# Reading an Interface One Candidate at a Time: A Minibinder Against an ApeI Dehydratase-like Protein

The target is the ApeI dehydratase-like domain-containing protein from Enterobacterales.

Target sequence: MLPVELVRHDVKKTDETSQVELMLQVDPDLFWFNGHFTGQPLLPGVAQLDWVMHYATTVLAQGWTFLSIENIKFQQPILPGKTLRLVLIWHAGKQSLTFSYSILEGDTERTASSGKIKLTPIMEDNPCQ

Starting binder: PSEEEKEERKELLKKVIAKIEEIKDKVDPRDYRFLEYARQLAENFLKNDDEDDDDQFLFLLYFLEYIEKYIKKLQQ

Backbone model:
Amino acid sequence: MLPVELVRHDVKKTDETSQVELMLQVDPDLFWFNGHFTGQPLLPGVAQLDWVMHYATTVLAQGWTFLSIENIKFQQPILPGKTLRLVLIWHAGKQSLTFSYSILEGDTERTASSGKIKLTPIMEDNPCQ
Amino acid sequence: PSEEEKEERKELLKKVIAKIEEIKDKVDPRDYRFLEYARQLAENFLKNDDEDDDDQFLFLLYFLEYIEKYIKKLQQ
């Protein structure tokens, strides 16, 4: 259910934030595009969030989990086969994760979606309950 | 979009939220995050001032259609 990771740049850290940039390939054979939907297949917002949380919690905010959406905007649809730049910025003191997806096509780059997500520490009480 | 269309879109999103609340305790715990993502996406759209932004609403509506079908597929 994940994209193909093409590039992962080194994590950049300041006293207040950590940041990672990834290049991702939207595999047309992903589960997210399977099925008999009418119209043009799109990468769902649920999938966009799932990828953000996967990379954010494995690379930047280990020990944290999704709490709430503060704000998300969808500006361009993400189609199968596109190459994406995902930028994640984790501000631990504010418990705030910002993300931006951009579609890369030749020499052009267009913002597809962006937003801010609040995270919370994972508790010992099993989060699956 | 007409005022009638705006109200229909809001009613659709409220129905999605209600459906998620109805089923969340009945699905596999490994799928809880997808249900919560869907619910919060719908809430985010409802609380934002998006009545004048047709393109953003259309993208969200298409995403919610996929979410509904995805939830049904996960329950099979």

All structures here are computed models, and each effect is inferred by comparing how a structure predictor scores the interfaces; nothing has been measured in a laboratory.

## Y37 and the helix that faces it

What happens if the binder takes Y37→W/F63→P? Y37, in the middle of the binder's helix 2, lies against V46, L49, D50, M53 and F66 of the target. F63, on helix 3, has no lasting contact with the target. Predicted affinity decreases, so the starting design remains the current lead. W37 keeps most of its neighbors but loses V46, while P63 only grazes that residue. Tryptophan's extra bulk may fit poorly here, though proline, which tends to disrupt helices, could equally be to blame.

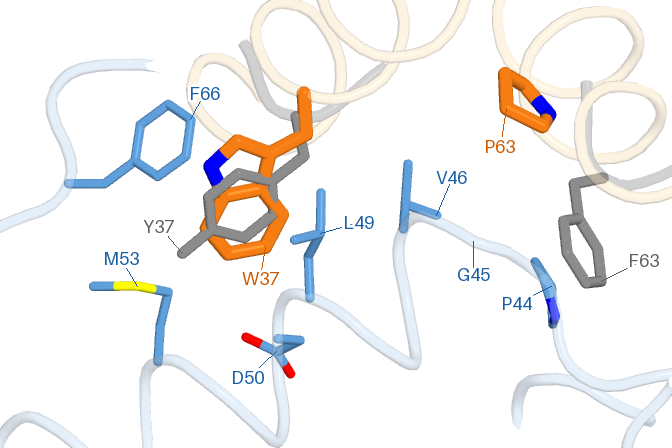
Y37→W and F63→P beside the target's P44, G45, V46, L49, D50, M53 and F66, with the old side chains in gray, the new ones in orange and the target in blue. These views use one predicted model apiece and draw its polar contacts as dashes; some don't hold up in repeat predictions, and the text doesn't count them.

What if the same tyrosine becomes a small polar residue, in Y37→N/Y66→I? Y37 has the five neighbors just described, and Y66, on helix 3, rests against the target's P44. Predicted affinity decreases sharply, and the lead stays as it was. The model no longer settles on a reliable placement, so there are no new contacts to interpret. Both mutations remove an aromatic ring, which is a plausible cause, but the pair cannot be separated.

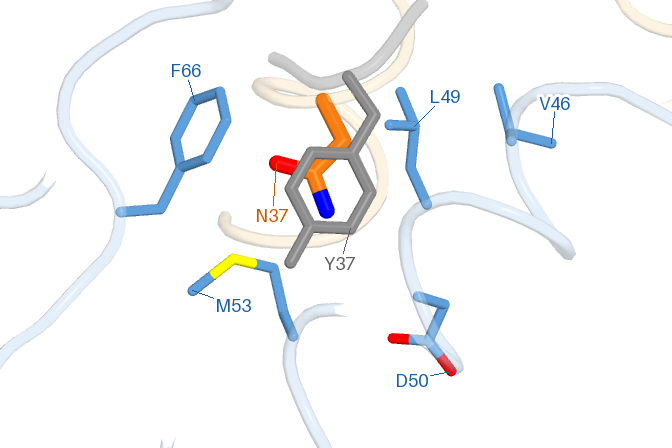
Y37→N beside the target's V46, L49, D50, M53 and F66.

## Helix 3 against the target's loops

Can two changes on helix 3 alter the edges of the interface? The candidate carries Q56→D/K69→F. Q56 lightly touches the target's I72, K73 and F74, and K69 brushes its H36. Predicted affinity increases, and this candidate becomes the current lead. F69 now sits on the target's G35, while D56 keeps only a faint contact with F74. Nearby, the binder's N44 reaches I72, F45 reaches F74, and K47 hydrogen-bonds to the backbone of E70. An aromatic ring at position 69 may cover the loop better than a flexible lysine, but the two mutations were not tested apart.

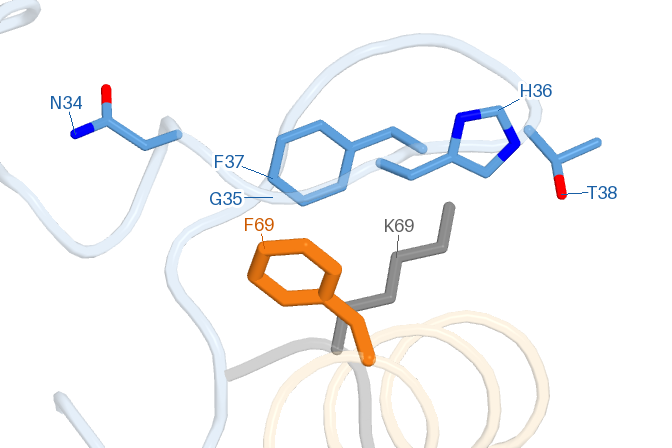
K69→F beside the target's N34, G35, H36, F37 and T38.

Does tyrosine's hydroxyl matter at position 37? Here Y37→F is paired with Y66→I. In the lead, Y37 still touches V46, L49, D50, M53 and F66, and Y66 lies on the target's W32 and P44. Predicted affinity decreases sharply, and the lead is kept. F37 loses only V46, and I66 holds W32 and P44 while adding the target's F37. With so many contacts kept, the cause is unclear; the missing hydroxyl at 37 or the missing ring at 66 may contribute.

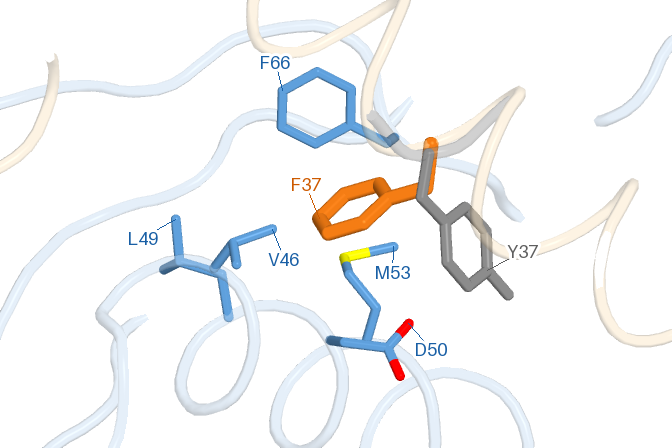
Y37→F beside the target's V46, L49, D50, M53 and F66, with the old binder laid onto the new pose.

How does the interface respond to F59→H/Y70→I? F59, on helix 3, covers the target's F74, Q75, Q76 and P77, whereas Y70 has no steady partner there. Predicted affinity hardly changes, and the lead is not replaced. H59 keeps only F74, and I70 still makes no lasting contact. Meanwhile, the binder's D56 forms a salt bridge with the target's K73, which may offset some of the lost contact.

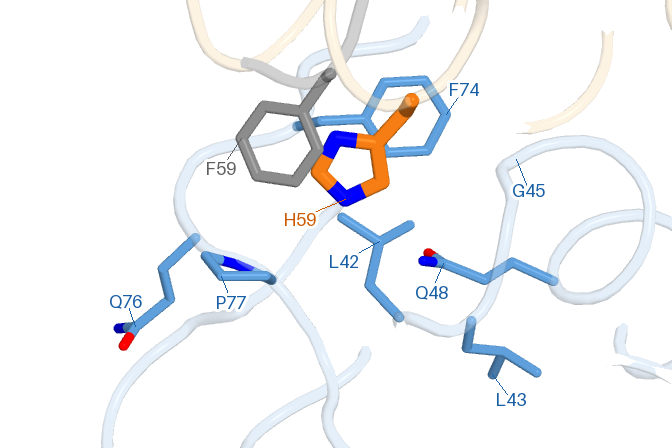
F59→H beside the target's L42, L43, G45, Q48, F74, Q76 and P77.

What does Y37→F do when its partner is L12→V, on helix 1? L12 makes no steady contact with the target, and Y37 has its usual five neighbors. Predicted affinity decreases sharply, and the lead holds. F37 again loses V46 and V12 touches nothing steadily, but the whole pose shifts: F34 leaves the target's D50, and Q40 gives up its contact with S68 and its hydrogen bond to the backbone of I69. The lost hydroxyl may matter, yet the contacts do not show how, and L12→V could have a part.

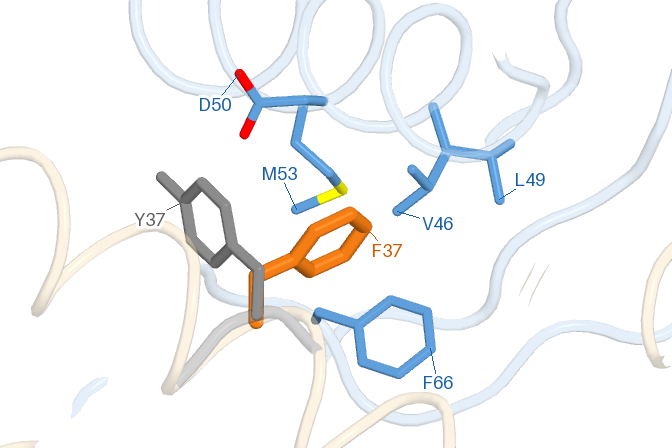
Y37→F beside the target's V46, L49, D50, M53 and F66, with the old binder laid onto the new pose.

## Along helix 2, from R33 to N48

Can position 34 carry a negative charge? The candidate is F34→D/N48→V. F34, on helix 2, lies on the target's W32, V46 and D50. N48, in the loop that follows, hydrogen-bonds to the backbone of I72. Predicted affinity decreases sharply, leaving the lead in place. D34 touches only V46 and sits close to the target's D50, while V48 makes no steady contact. Two like charges near each other probably repel, although the lost N48 hydrogen bond may also count.

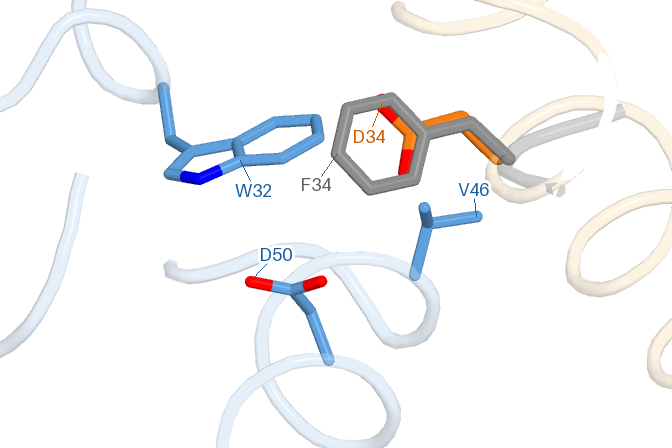
F34→D beside the target's W32, V46 and D50.

What if N44→F/D55→L puts more hydrophobic surface at the interface? N44, on helix 2, touches the target's I69 and I72 and hydrogen-bonds to the backbone of I72. D55, at the start of helix 3, only grazes Q75. Predicted affinity stays about the same, and the lead is unchanged. F44 now covers I69, N71 and I72 without the hydrogen bond, and L55 spreads over F74, Q75, Q76 and P77. The added hydrophobic contact may roughly balance the polar contacts that are lost.

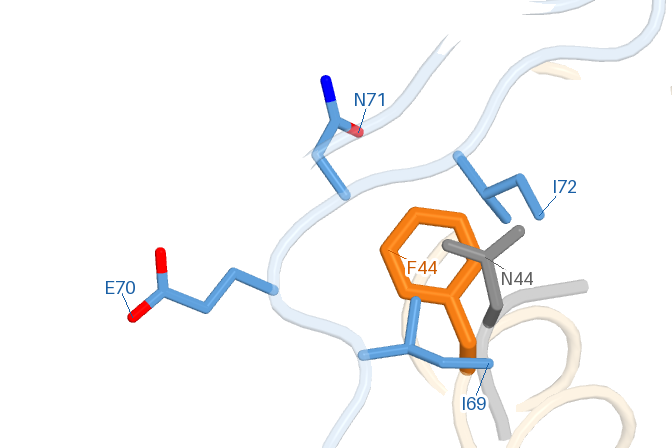
N44→F beside the target's I69, E70, N71 and I72.

Is a tiny residue acceptable at position 38? The test is A38→G/K73→Q. A38, on helix 2, lightly meets the target's V46, and the binder's K73, on helix 3, has no steady contact. Predicted affinity decreases sharply, and the lead remains. The binder's placement becomes unreliable, so the contacts cannot explain the drop. Glycine is smaller than alanine and makes helices more flexible, which may be part of it.

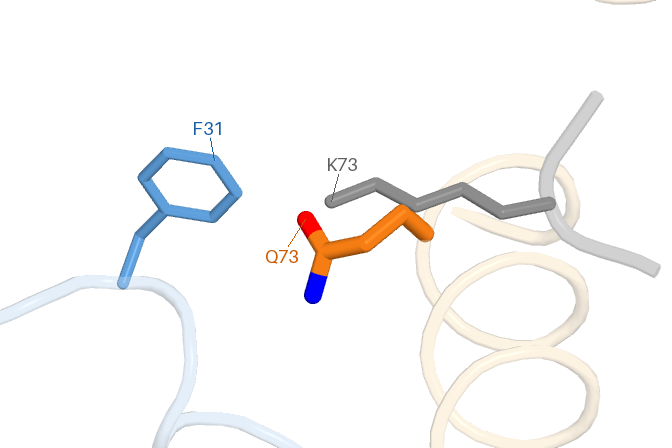
K73→Q beside the target's F31.

And a much larger residue at that position? A38→Y is combined with L41→S. A38 has the same light contact with V46, while L41, one turn further along, is buried against the target's G45, V46, I69 and F74. Predicted affinity decreases sharply, so the lead carries on. Again no trustworthy placement emerges. Tyrosine may be too bulky for the space, and serine is too small and polar to replace leucine's hydrophobic surface; either could account for the loss.

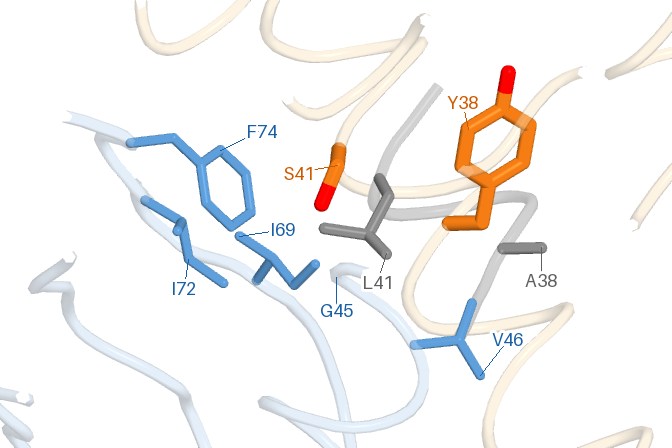
L41→S and A38→Y beside the target's G45, V46, I69, I72 and F74, with the variant laid onto the earlier design's pose.

What does the positive charge at position 33 contribute? In R33→N/L58→H, R33 forms a salt bridge with the target's D50, while L58, on helix 3, makes no steady contact with the target. Predicted affinity decreases sharply, and the lead does not change. The model gives no dependable pose. Asparagine has no charge to pair with D50, which is a likely contributor, but the L58 mutation is not ruled out.

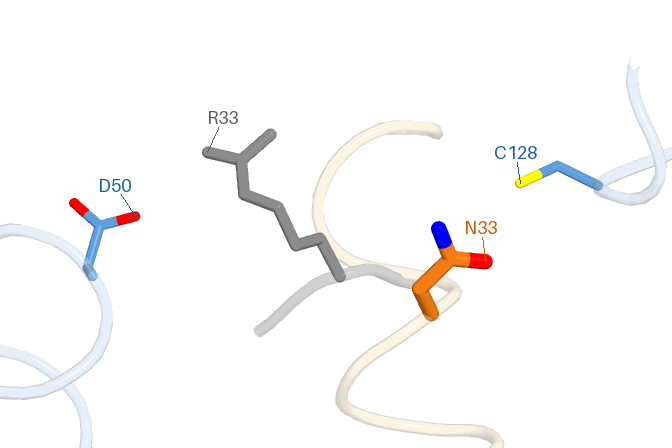
R33→N beside the target's D50 and C128.

## Y37 and Q40 beside the target's strands

Could a positive charge replace the ring at position 37? The candidate is Y37→K/F69→Y. Y37 touches V46, L49, D50, M53 and F66, and F69 rests on the target's G35. Predicted affinity decreases sharply, and the lead survives. K37 holds only L49 and F66, Y69 moves to H36, and the pose shifts enough to break the salt bridge between R33 and the target's D50. A charged chain is probably a poor match for this largely hydrophobic patch.

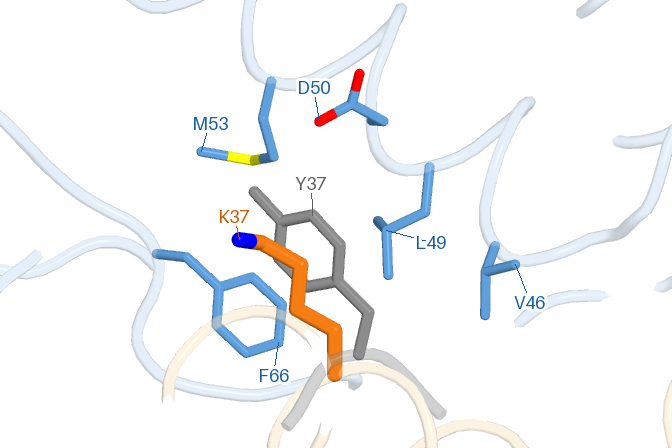
Y37→K beside the target's V46, L49, D50, M53 and F66.

What happens when polar Q40 becomes hydrophobic, in Q40→I/D55→I? Q40, on helix 2, touches the target's F66, S68 and I69 and hydrogen-bonds to the backbone of I69. D55 just reaches Q75. Predicted affinity decreases sharply, and the lead stands. I40 keeps F66 and I69 but loses S68 and the hydrogen bond, while I55 gains F74 and Q75. A bulky hydrophobic side chain may suit this partly polar spot badly, though D55→I could share the blame.

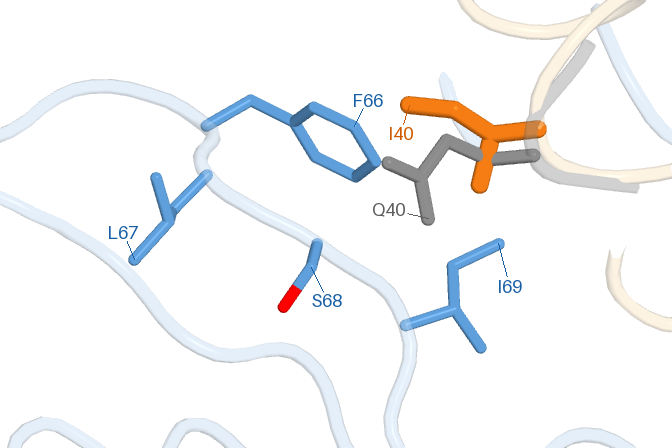
Q40→I beside the target's F66, L67, S68 and I69.

Does a slightly smaller branched residue fare differently, in Y37→F/Q40→V? Both positions start with the contacts just described. Predicted affinity decreases sharply, and the lead is retained. F37 loses only M53. V40 keeps F66 and I69, but not S68 or the hydrogen bond. Valine raises the same concern as isoleucine, and the missing hydroxyl at 37 may add to it.

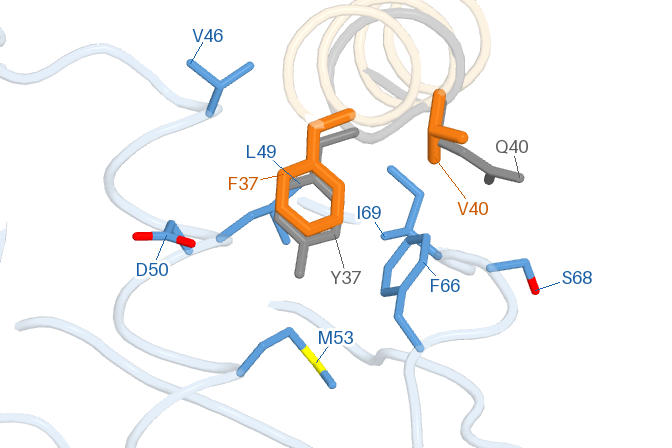
Y37→F and Q40→V beside the target's V46, L49, D50, M53, F66, S68 and I69.

## Positions 41 and 66, and the ends of the strands

Can the hydrophobic contacts be rearranged with L41→I/Y66→W? L41 lies on the target's G45, V46, I69 and F74, and Y66 on its W32 and P44. Predicted affinity increases, and this candidate becomes the current lead. I41 keeps only G45 and V46, while W66 holds W32 and P44 and adds V46. Tryptophan's larger aromatic surface is a likely source of the gain, but the pair leaves the contribution of I41 open.

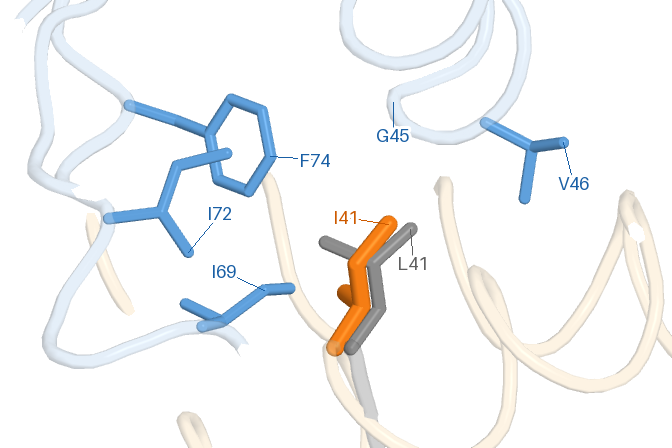
L41→I beside the target's G45, V46, I69, I72 and F74.

What about Y37→F with a change that preserves charge, D53→E? Y37 has its familiar five neighbors, and D53, in the loop before helix 3, forms a salt bridge with the target's K73. Predicted affinity decreases, and the lead is kept. F37 retains all five neighbors, but E53 makes no steady contact. Glutamate's extra length may misplace the charge, and the lost hydroxyl at 37 remains a possible factor.

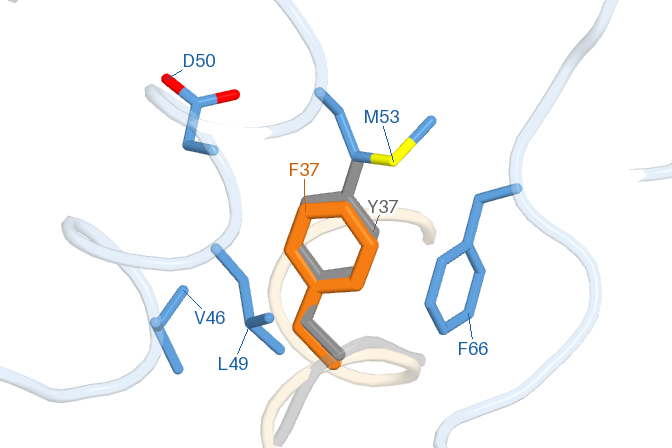
Y37→F beside the target's V46, L49, D50, M53 and F66.

Does Q40 need its polar group at all? The candidate has Q40→A/Y62→E. Q40 touches F66, S68 and I69 and hydrogen-bonds to the backbone of L67 and I69, while Y62, on helix 3, rests on the target's L42. Predicted affinity is essentially level, and the lead is not displaced. A40 keeps F66 and I69 but has no hydrogen bonds, and E62 still meets L42. The contacts alone would suggest a loss, so they do not explain this result; alanine may at least avoid the bulk of valine or isoleucine.

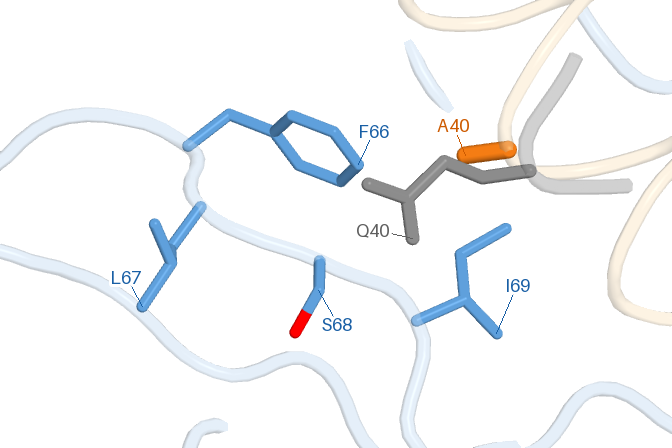
Q40→A beside the target's F66, L67, S68 and I69.

What if leucine returns at position 41 while 66 becomes acidic, in I41→L/W66→D? I41 touches the target's G45 and V46, and W66 covers W32, P44 and V46. Predicted affinity decreases sharply, and the lead stays put. L41 regains L49, I69 and F74, but D66 loses all three of its partners and meets only the target's F37. A small, charged side chain probably cannot replace a broad aromatic one here.

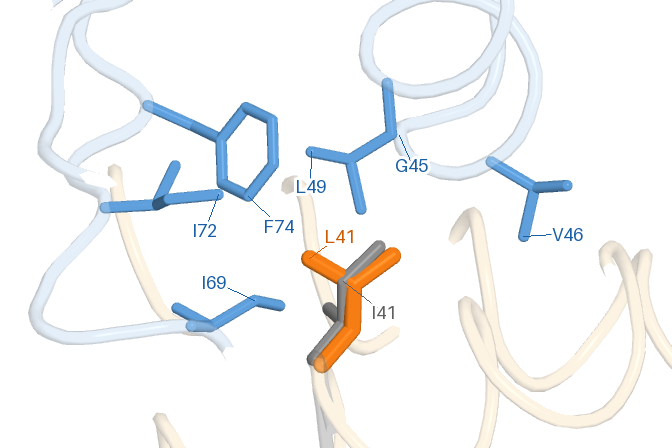
I41→L beside the target's G45, V46, L49, I69, I72 and F74.

Can F45→W/F59→K improve the contact with the target's strand end? F45, on helix 2, rests on F74, and F59 covers F74, Q75, Q76 and P77. Predicted affinity decreases, and the lead is unchanged. W45 only skims F74. K59 keeps F74 and Q75 and hydrogen-bonds to their backbone, but loses Q76 and P77. The lost hydrophobic coverage may outweigh the new hydrogen bonds.

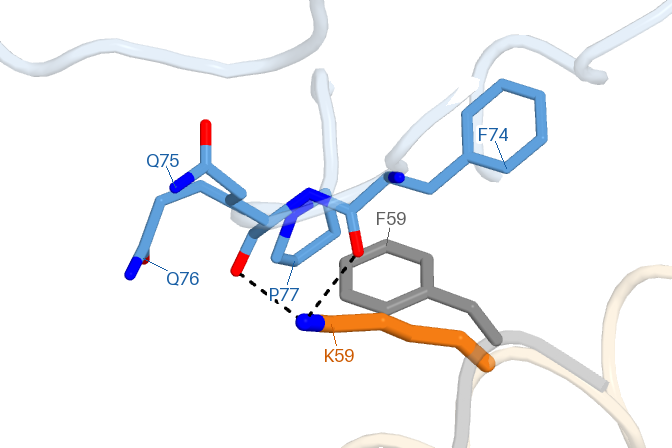
F59→K beside the target's F74, Q75, Q76 and P77.

## The overall best design

The current lead is now the overall best. It combines Q56→D/K69→F with L41→I/Y66→W, and its predicted affinity is far higher than that of the starting design.

Final binder: PSEEEKEERKELLKKVIAKIEEIKDKVDPRDYRFLEYARQIAENFLKNDDEDDDDDFLFLLYFLEWIEFYIKKLQQ

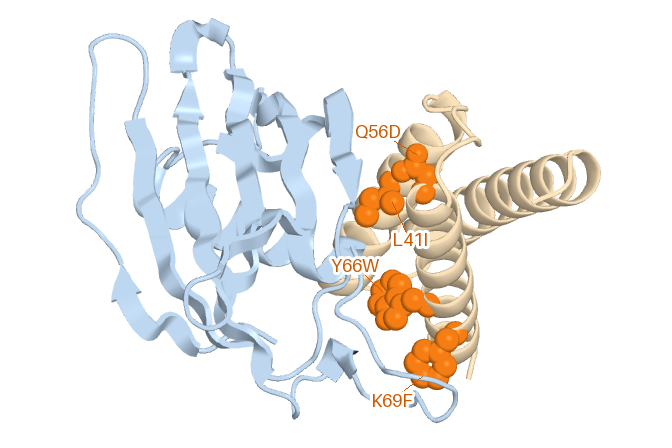
The whole final complex, with the target in pale blue, the binder in pale orange and the side chains that differ from the start as orange spheres.

## What this target wants from a binder

The predictions favor a helix 2 that presents a mixed surface. Tyrosine at 37 is the clearest preference: every candidate that replaces it, with tryptophan, asparagine, phenylalanine or lysine, loses predicted affinity, though always alongside a second mutation. Near it, a positive charge at 33 suits the target's D50, and an aromatic residue at 34 appears preferable to an acid. Alanine at 38 seems to suit a tight space, since both glycine and tyrosine accompany sharp losses.

At 41, a hydrophobic residue is favored; isoleucine is in the best design, but leucine has not been fairly compared with it. Position 40 accepts glutamine and perhaps alanine, while branched hydrophobic residues look risky. Position 44 seems more tolerant, as either asparagine or phenylalanine may serve.

On helix 3, the predictions favor a large aromatic residue at 66, over the target's W32, P44 and V46, and probably phenylalanine at 69. At 59, phenylalanine provides broad coverage, and histidine may be tolerated. Acidic residues at 53 and 56 can pair with the target's K73. The main things to avoid are negative charge near the target's D50, and charged or small polar side chains where the binder needs hydrophobic or aromatic surface. Because the mutations came in pairs, these preferences are best treated as starting points for single-mutation tests.